The target is a SpoIIAA-like protein.

Target sequence: MEVNYSQEKGLISYVINGEITVDDMRQLQEARNQLATISALKVLAIVTSFKGYKSFKAMKDALLGDWRMLPRLSKYAMLTDSTWLRALIFILNLLVLKSELKAFPLRDRKLADRWLE

Starting minibinder: EEEEEEEKEEKEEEELIILLAEIAYSNGKFNPAAFVVVVIVIAILRRARLRRRRRRRRRRRRR

Folding the sequences together gives this model.
């Protein structure tokens, strides 16, 4: 999985293409650890394809990692052309307090980048 | 005292998240419909945690 982070922007970005593995979750957690001092964290998830999780451990690590990050999350942008993922992000935005979540089509990367600023 | 109670809550919440993951991954296969339900339940748990901590801060102020 491609994972990038910026201390200056307080931003983690990553690309999901296919199934998520335990190694993918380890890489993401390392990026979160590098930004451990950021209290208003921003995330850009680029989802070209999501085919679920390769194992139970990958899913467990993903859910726990997200749960532990939520108190520090200020903005979460998801780039995806998937209608059901966009609907899910819309619902989560209504339920999750103190954080903003928004989905964008894959072609609107620049809009997502500006929204995260 | 309050910090110990919050740590207990976090541990119990994380144990519930693990159980929810087990349900969504039953039979060793990823279930997309169950995954959607689990993610929504987790969002609700987050709201409930914030509500409980707000009430606890109110009680402390009254003392």
């Amino acid at each position: 999985m491609e994972v990038n982070y910026s201390q200056e922007k307080g931003l983690i970005s990553y690309v999901i293409n296919g199934e998520i593995t335990v190694d993918d979750m380890r890489q993401l957690q390392e990026a979160r650890n590098q930004l451990a001092t950021i209290s208003a964290l921003k995330v850009l998830a680029i989802v070209t394809s999501f085919k679920g999780y390769k194992s139970f451990k990958a899913m467990k690590d993903a859910l726990l990692g997200d749960w532990r990050m939520l108190p520090r999350l200020s903005k979460y942008a998801m780039l995806t052309d998937s209608t059901w993922l966009r609907a899910l992000i819309f619902i989560l935005n209504l339920l999750v307090l103190k954080s903003e979540l928004k989905a964008f089509p894959l072609r609107d990367r620049k809009l997502a980048d500006r929204w995260l600023e | 005292e309050e910090e110990e109670e919050e740590e207990k809550e976090e541990k119990e919440e994380e144990e519930l998240i693990i159980l929810l993951a087990e349900i969504a991954y039953s039979n060793g296969k990823f279930n997309p419909a169950a995954f959607v339900v689990v993610v929504i339940v987790i969002a609700i748990l987050r709201r409930a945690r914030l509500r409980r901590r707000r009430r606890r801060r109110r009680r402390r102020r009254r003392r």

All structures and binding effects here are model predictions, and experiments might show something different.

What happens when the binder takes Y25→T, V39→F and R49→F? Y25 hydrogen-bonds to the target backbone at Y53, K54 and S55 and rests against S55, F56 and M59. V39 touches target L92, and R49 touches target W67.

Prediction: The variant is far less likely to bind, by the model, and is dropped. It has no reliable placement on the target. Threonine is probably too short to replace the tyrosine's bonds, though either new phenylalanine could also interfere.

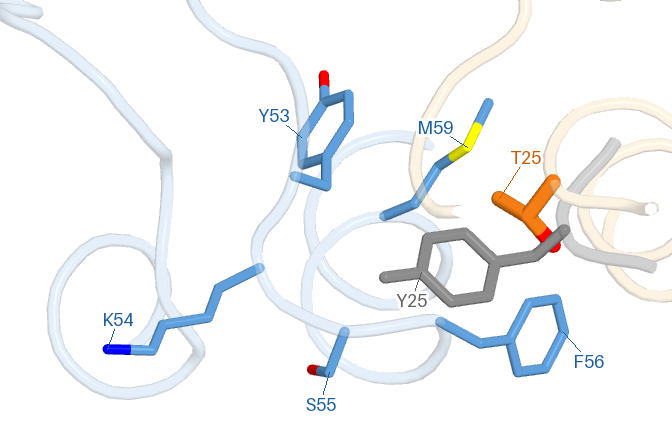
Binder Y25→T, with the old side chain gray, the new one orange, and target Y53, K54, S55, F56 and M59 blue. Only one of the repeated predictions is pictured each time, with dashes for its possible hydrogen bonds; the text follows the consensus of the predictions, so the two can differ.

What does V39→T do alone, where the binder's valine meets target L92?

Prediction: Predicted binding is essentially unchanged, and the starting design remains the running best. T39 just brushes target L88 and L92. Threonine has nearly the shape of valine, which may be why it is tolerated despite its hydroxyl.

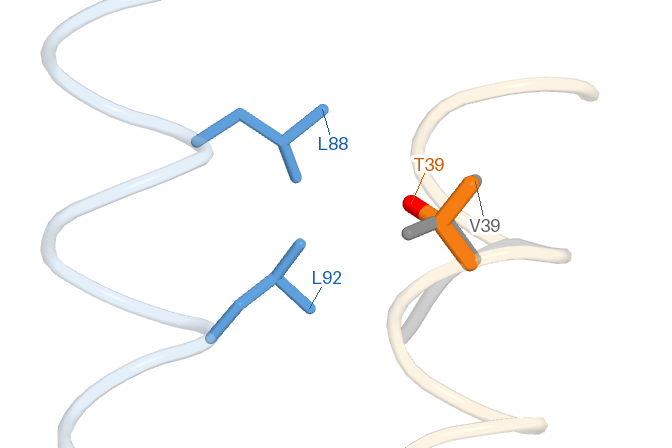
Binder V39→T beside target L88 and L92.

How do E14→H, E22→R and R47→N fare? Binder E14 touches target L64 and forms a salt bridge with R68, while E22 lies against target F56. R47 hydrogen-bonds to the backbone of target L95 and contacts L97.

Prediction: The trio underperforms badly in silico and is discarded. The model cannot settle on a bound arrangement. Losing the salt bridge, reversing a charge or shortening a hydrogen-bond donor could each contribute.

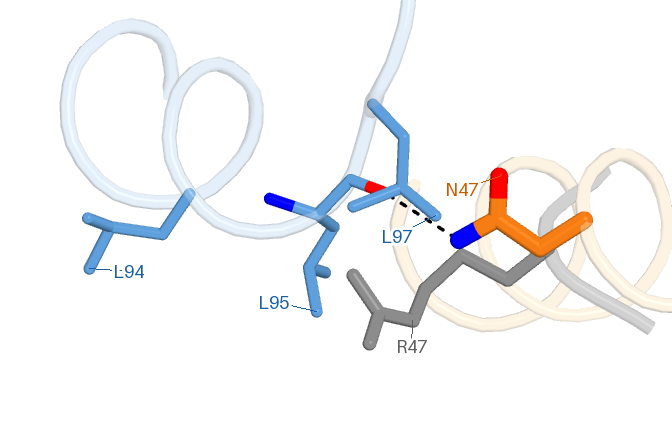
Binder R47→N near target L94, L95 and L97.

What about I17→V, E22→D and Y25→F in the binder's first helix? I17 sits against target L63, L64 and W67, and E22 against target F56. Y25 bonds to the backbone of the target's Y53–S55 loop.

Prediction: These swaps are predicted to be very damaging, and none is kept. No dependable complex emerges. Phenylalanine lacks the hydroxyl needed for the loop bonds, a plausible cause, but the other side chains also lose reach.

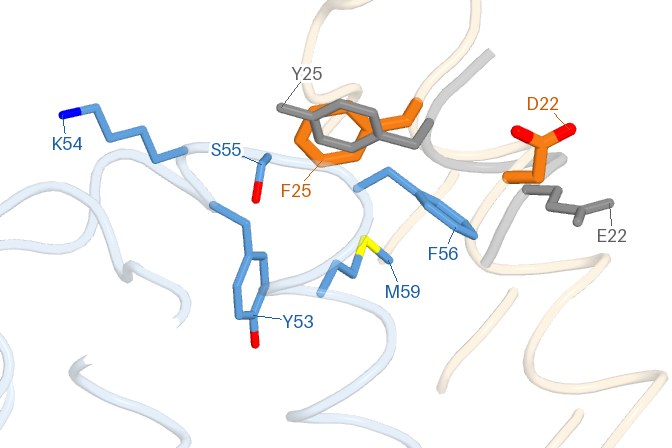
Binder Y25→F and E22→D with target Y53, K54, S55, F56 and M59.

What follows from I18→V, R46→Y and R60→A? Binder I18 touches target K60 and L64. In the binder's second helix, R46 lies against target W67, L70 and P71, while R60 has no lasting target contact.

Prediction: Predicted binding is greatly improved, and all three swaps enter the running best. V18 keeps the same partners, as does Y46, which also reaches target V96. Binder Y25 loses its bond to target K54. An aromatic ring may suit the nonpolar patch around target P71 better than a charged arginine, although this step does not isolate that swap.

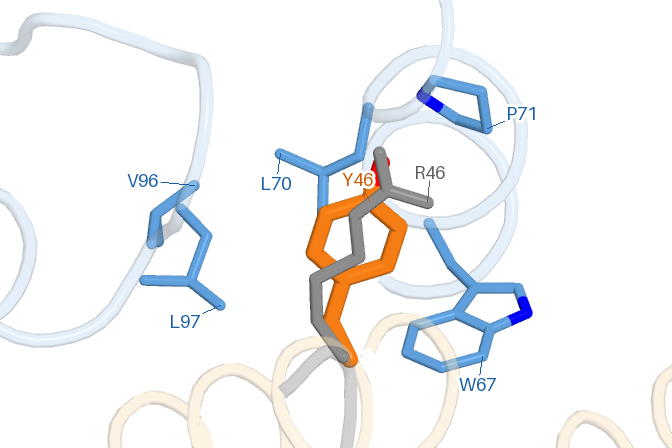
Binder R46→Y among target W67, L70, P71, V96 and L97.

How does the running best respond to E13→A and R58→A? Binder E13 touches target W67, and binder R58 has no consistent partner on the target.

Prediction: The pair underperforms in silico and is left behind. A13 still touches target W67, and binder E10 now contacts and hydrogen-bonds to that tryptophan. These contacts do not explain the decline.

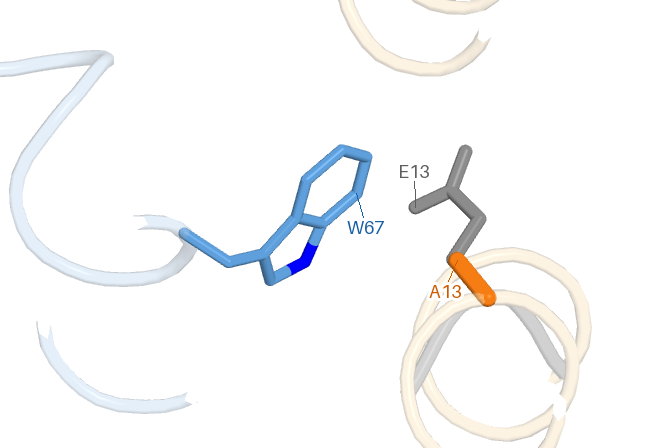
Binder E13→A next to target W67.

What is the effect of E13→K with I40→T? Binder E13 borders target W67, while I40 rests on target L88 and I91.

Prediction: Predicted binding is sharply reduced, so the running best stands. K13 stays against target W67, which gains a hydrogen bond from binder E10. T40 only grazes target L88 and L95. A smaller, polar residue probably covers this hydrophobic helix poorly, though the charge reversal at 13 may matter too.

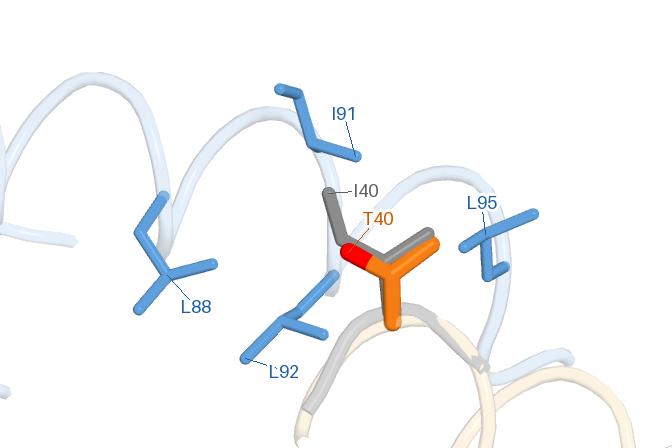
Binder I40→T facing target L88, I91, L92 and L95.

What if I17→V, V39→T and L45→E come together? Binder I17 contacts target L63, L64 and W67; V39 meets target L88 and L92; and L45 leans on target W67.

Prediction: This design is less likely to bind, by the model, and is set aside. V17 and E45 keep their partners, while T39 makes faint contact with target L63, L88 and L92. Binder Y25 regains its bond to target K54, and A21 leaves target F56. Since V39→T is tolerated in the starting design, poorer hydrophobic cover around W67 seems the likelier cause.

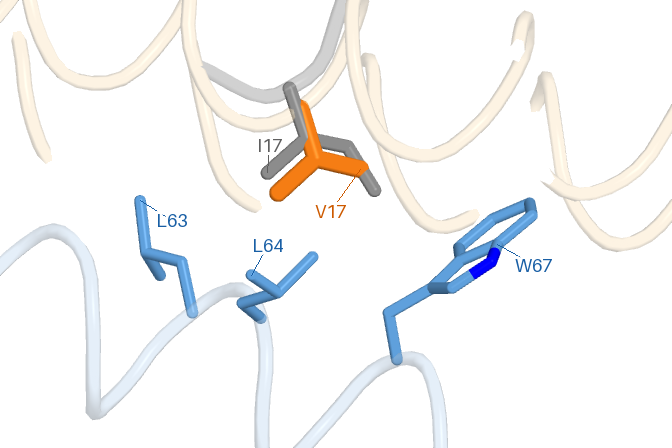
Binder I17→V with target L63, L64 and W67.

How do A43→L, R47→I and L50→Y affect the binder? A43 touches target L95. R47 now bonds to the backbone of target L94 and lies along L95 and L97, while L50 skims target K98.

Prediction: The combination is predicted to be highly damaging and is not adopted. L43 reaches target L92 and L95, and binder Y50 meets target L97 and K98, but I47 loses the backbone bond and scarcely reaches L95. Binder F35, V39 and I40 lose target W84, L92 and I91 respectively, and binder R57 comes near the similarly charged target K98. The missing bond, or added bulk displacing the helix, could be responsible.

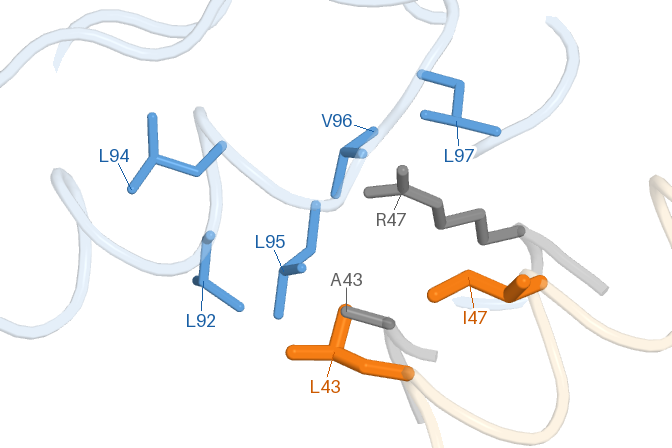
Binder A43→L and R47→I near target L92 and L94 through L97.

What comes of F35→Y and I42→W? Binder F35 sits among target F50, Y53, M59 and W84, and I42 touches target L63 and W67.

Prediction: Predicted binding is reduced, and neither swap stays. Y35 hydrogen-bonds to target Y53 but loses W84. W42 bonds to the backbone of target L63 and adds contact with D66 and L70. Elsewhere, binder V18 loses target L64 and I40 loses target I91, so the larger residues may gain local contacts at the expense of the overall fit.

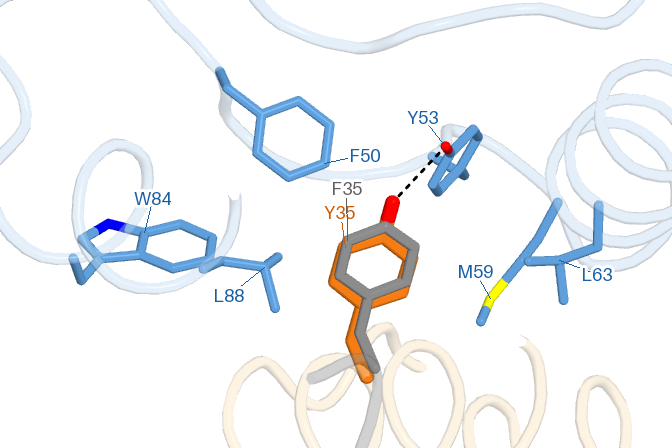
Binder F35→Y among target F50, Y53, M59, L63, W84 and L88.

Where do I17→Y and R47→W lead? Binder I17 nestles against target L63, L64 and W67. R47 bonds to the backbone of target L94 and touches L95 and L97.

Prediction: By the model, binding becomes far less likely, and the running best is retained. The variant cannot be placed with confidence. Tyrosine may crowd the space at 17, and tryptophan may be unable to reproduce the arginine's backbone bond.

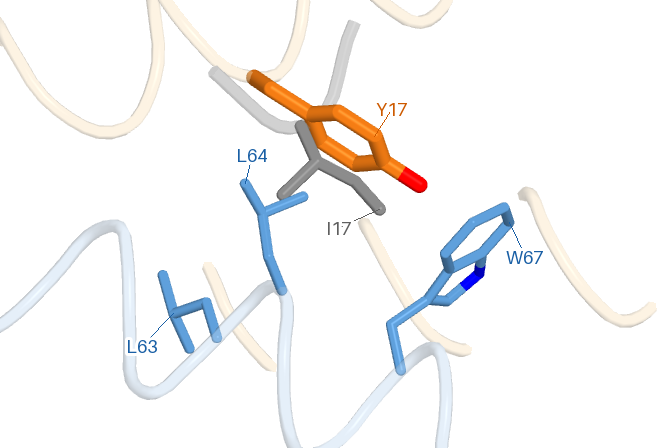
Binder I17→Y beside target L63, L64 and W67.

What does F35→V do by itself? The binder's phenylalanine contacts target F50, Y53, M59 and W84.

Prediction: The variant outperforms the running best in silico and replaces it. V35 only lightly touches target F50 and W84. Binder Y25 gains contact with target Y53 and recovers its K54 backbone bond, F30 trades target Y53 for K51, and A21 loses target F56. Removing the ring may let neighbouring residues settle against the target loop, which would also fit the lack of benefit in the step with tyrosine here.

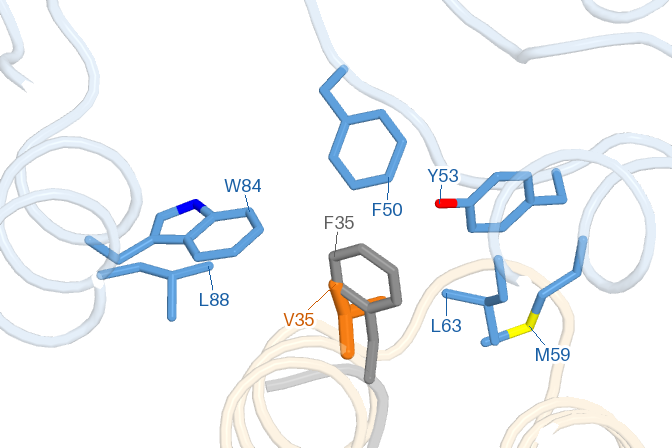
Binder F35→V among target F50, Y53, M59, L63, W84 and L88.

How does L45→E fare alone, where the binder's leucine lies on target W67?

Prediction: This swap is predicted to be severely damaging, so leucine stays. E45 still touches W67, while binder Y25 loses its packing against target Y53 and F30 picks up target W84. A carboxylate is costly to shield from water and probably makes a poor neighbour for the tryptophan ring.

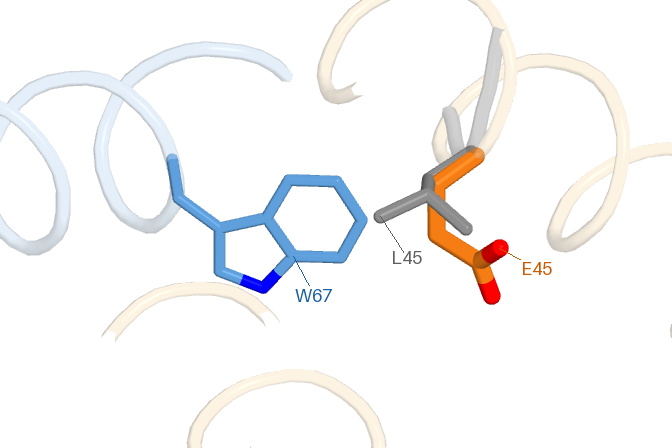
Binder L45→E next to target W67.

And what if I17→V accompanies L45→E? Both original binder residues touch target W67, and I17 also meets target L63 and L64.

Prediction: Predicted binding is again greatly reduced, and the pair is rejected. This time no trustworthy placement appears. The glutamate alone could account for a large drop, and trimming I17 may further loosen the same patch.

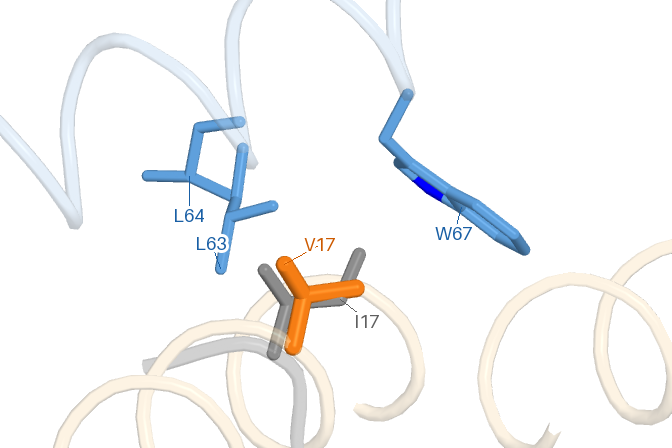
Binder I17→V facing target L63, L64 and W67.

What results from V36→A with V39→T? Binder V36 touches target W84, and V39 rests on target L88 and L92.

Prediction: The design is more likely to bind, by the model, and becomes the running best. A36 brushes target L88, and T39 brushes target L63, L88 and L92. Binder A21 gains target K60, V35 settles onto target W84, and Y25 adds a bond to the backbone of target S55. Less bulk at 36 may allow closer seating, but V39→T has been tested alone only in the starting design, so the credit belongs to the pair.

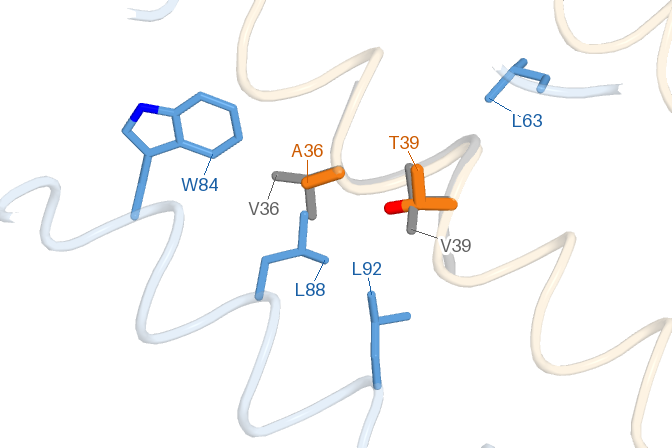
Binder V36→A and V39→T with target L63, W84, L88 and L92.

What happens with A21→F, Y25→A and Y46→R? Binder A21 touches target K60. Y25 bonds to the target's Y53–S55 backbone and lies against Y53, S55, F56 and M59, while Y46 covers target W67, L70 and P71.

Prediction: The variant underperforms by a wide margin in silico and goes no further. Its position on the target is uncertain. Removing the loop bonds, restoring arginine at 46 and adding bulk at 21 are all plausible causes.

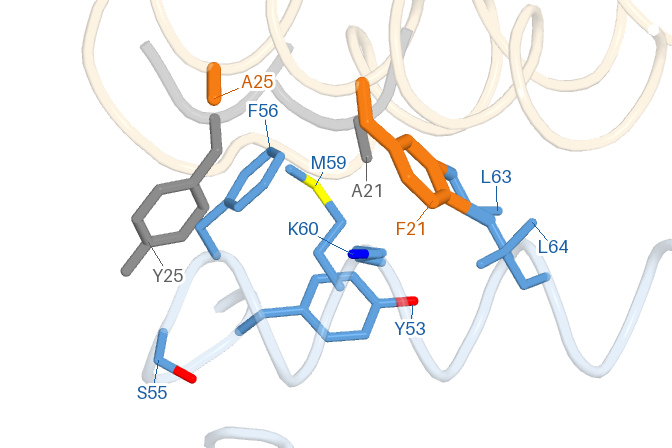
Binder Y25→A and A21→F with target Y53, S55, F56, M59, K60, L63 and L64.

What about A21→W alone, where the binder's alanine meets target K60?

Prediction: Predicted binding is steeply reduced, and alanine is kept. The model finds no convincing complex. The first helix probably approaches the target too closely here to fit a large ring, which may also apply to the earlier phenylalanine.

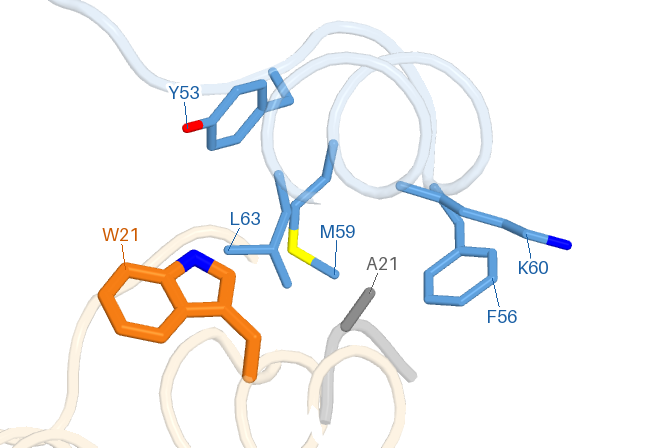
Binder A21→W near target Y53, F56, M59, K60 and L63.

How do E13→M and F30→Y play out? Binder E13 touches target W67, and F30, in the binder's loop, lies over target F50, K51 and G52.

Prediction: Together they are predicted to be strongly damaging, and neither is carried forward. Both new residues keep the old partners, while binder E10 gains a hydrogen bond to target W67 and I44 reaches target L95. The contacts offer no clear reason for so large a loss.

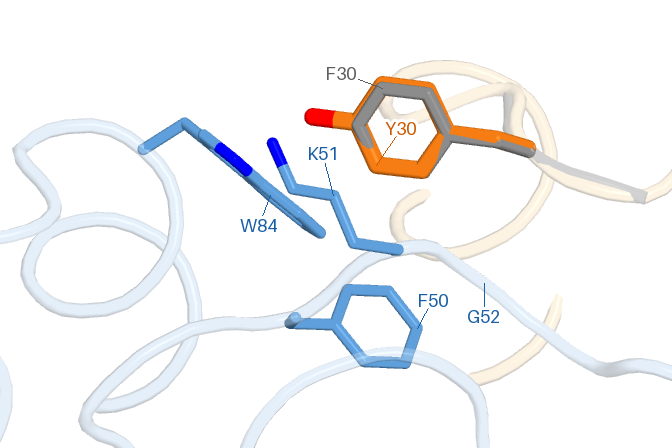
Binder F30→Y with target F50, K51, G52 and W84.

What do Y25→H and I40→M bring? Binder Y25 bonds to the target's Y53–S55 backbone and touches Y53, S55, F56 and M59. I40 contacts target L88 and I91.

Prediction: The model makes this variant less likely to bind, and the running best holds. H25 still touches target S55, F56 and M59, but its backbone bond goes to F56. M40 retains only target I91. Binder K29 loses its salt bridge to target E19 and its backbone bond to Y53, while A21 shifts from target K60 to F56 and I44 gains target L95. The shorter histidine may hold the two loops together less well, though the methionine could contribute.

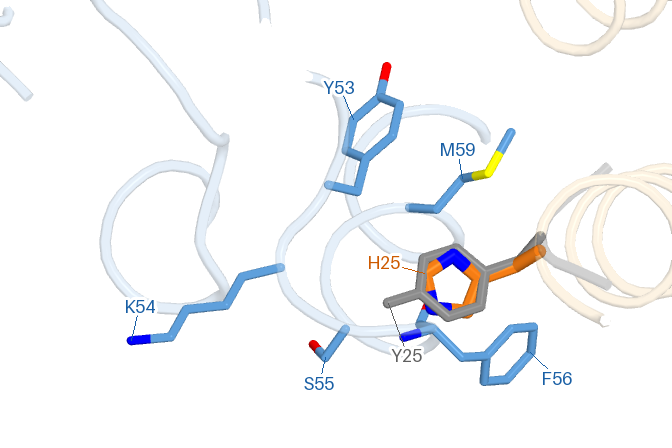
Binder Y25→H with target Y53, K54, S55, F56 and M59.

The best design overall carries I18→V, F35→V, V36→A, V39→T, R46→Y and R60→A. It far outperforms the starting design in silico, and its interface is modelled with confidence.

Final sequence: EEEEEEEKEEKEEEELIVLLAEIAYSNGKFNPAAVAVVTIVIAILYRARLRRRRRRRRRARRR

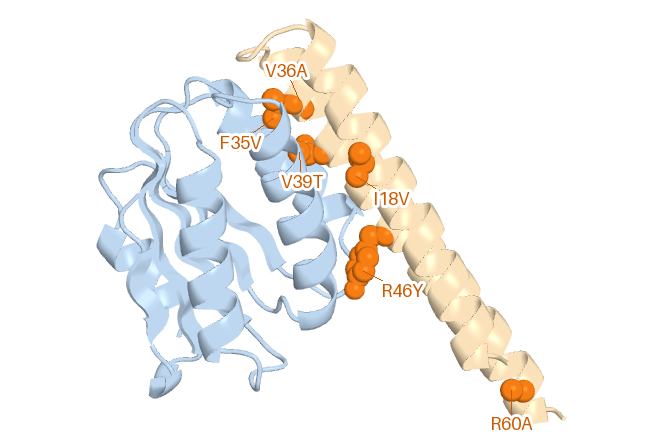
The final complex, with the target pale blue, the binder pale orange and the side chains that differ from the start as orange spheres.

Against this target, the predictions favor a binder that covers the hydrophobic helices and hydrogen-bonds to exposed backbone. Around target L63, W67 and P71, that means nonpolar binder residues I17, I42 and L45, probably helped by an aromatic ring at 46. Binder I40 and A43 cover target L88, I91 and L95. For the backbone bonds, the favored design keeps Y25 at the target's Y53–S55 loop, with binder K29 and F30 alongside, and R47 at target L94. Support for most of these choices comes from contacts and combined swaps, so it is suggestive.

The predictions also favor small side chains at binder positions 21 and 35, and perhaps 36, while 39 accepts valine or threonine. The clearest things to avoid are a bulky ring at 21 and a negative charge at 45. Replacing binder E13, I17, Y25, I40 or R47 also calls for caution, since every combination that does so reduces predicted binding.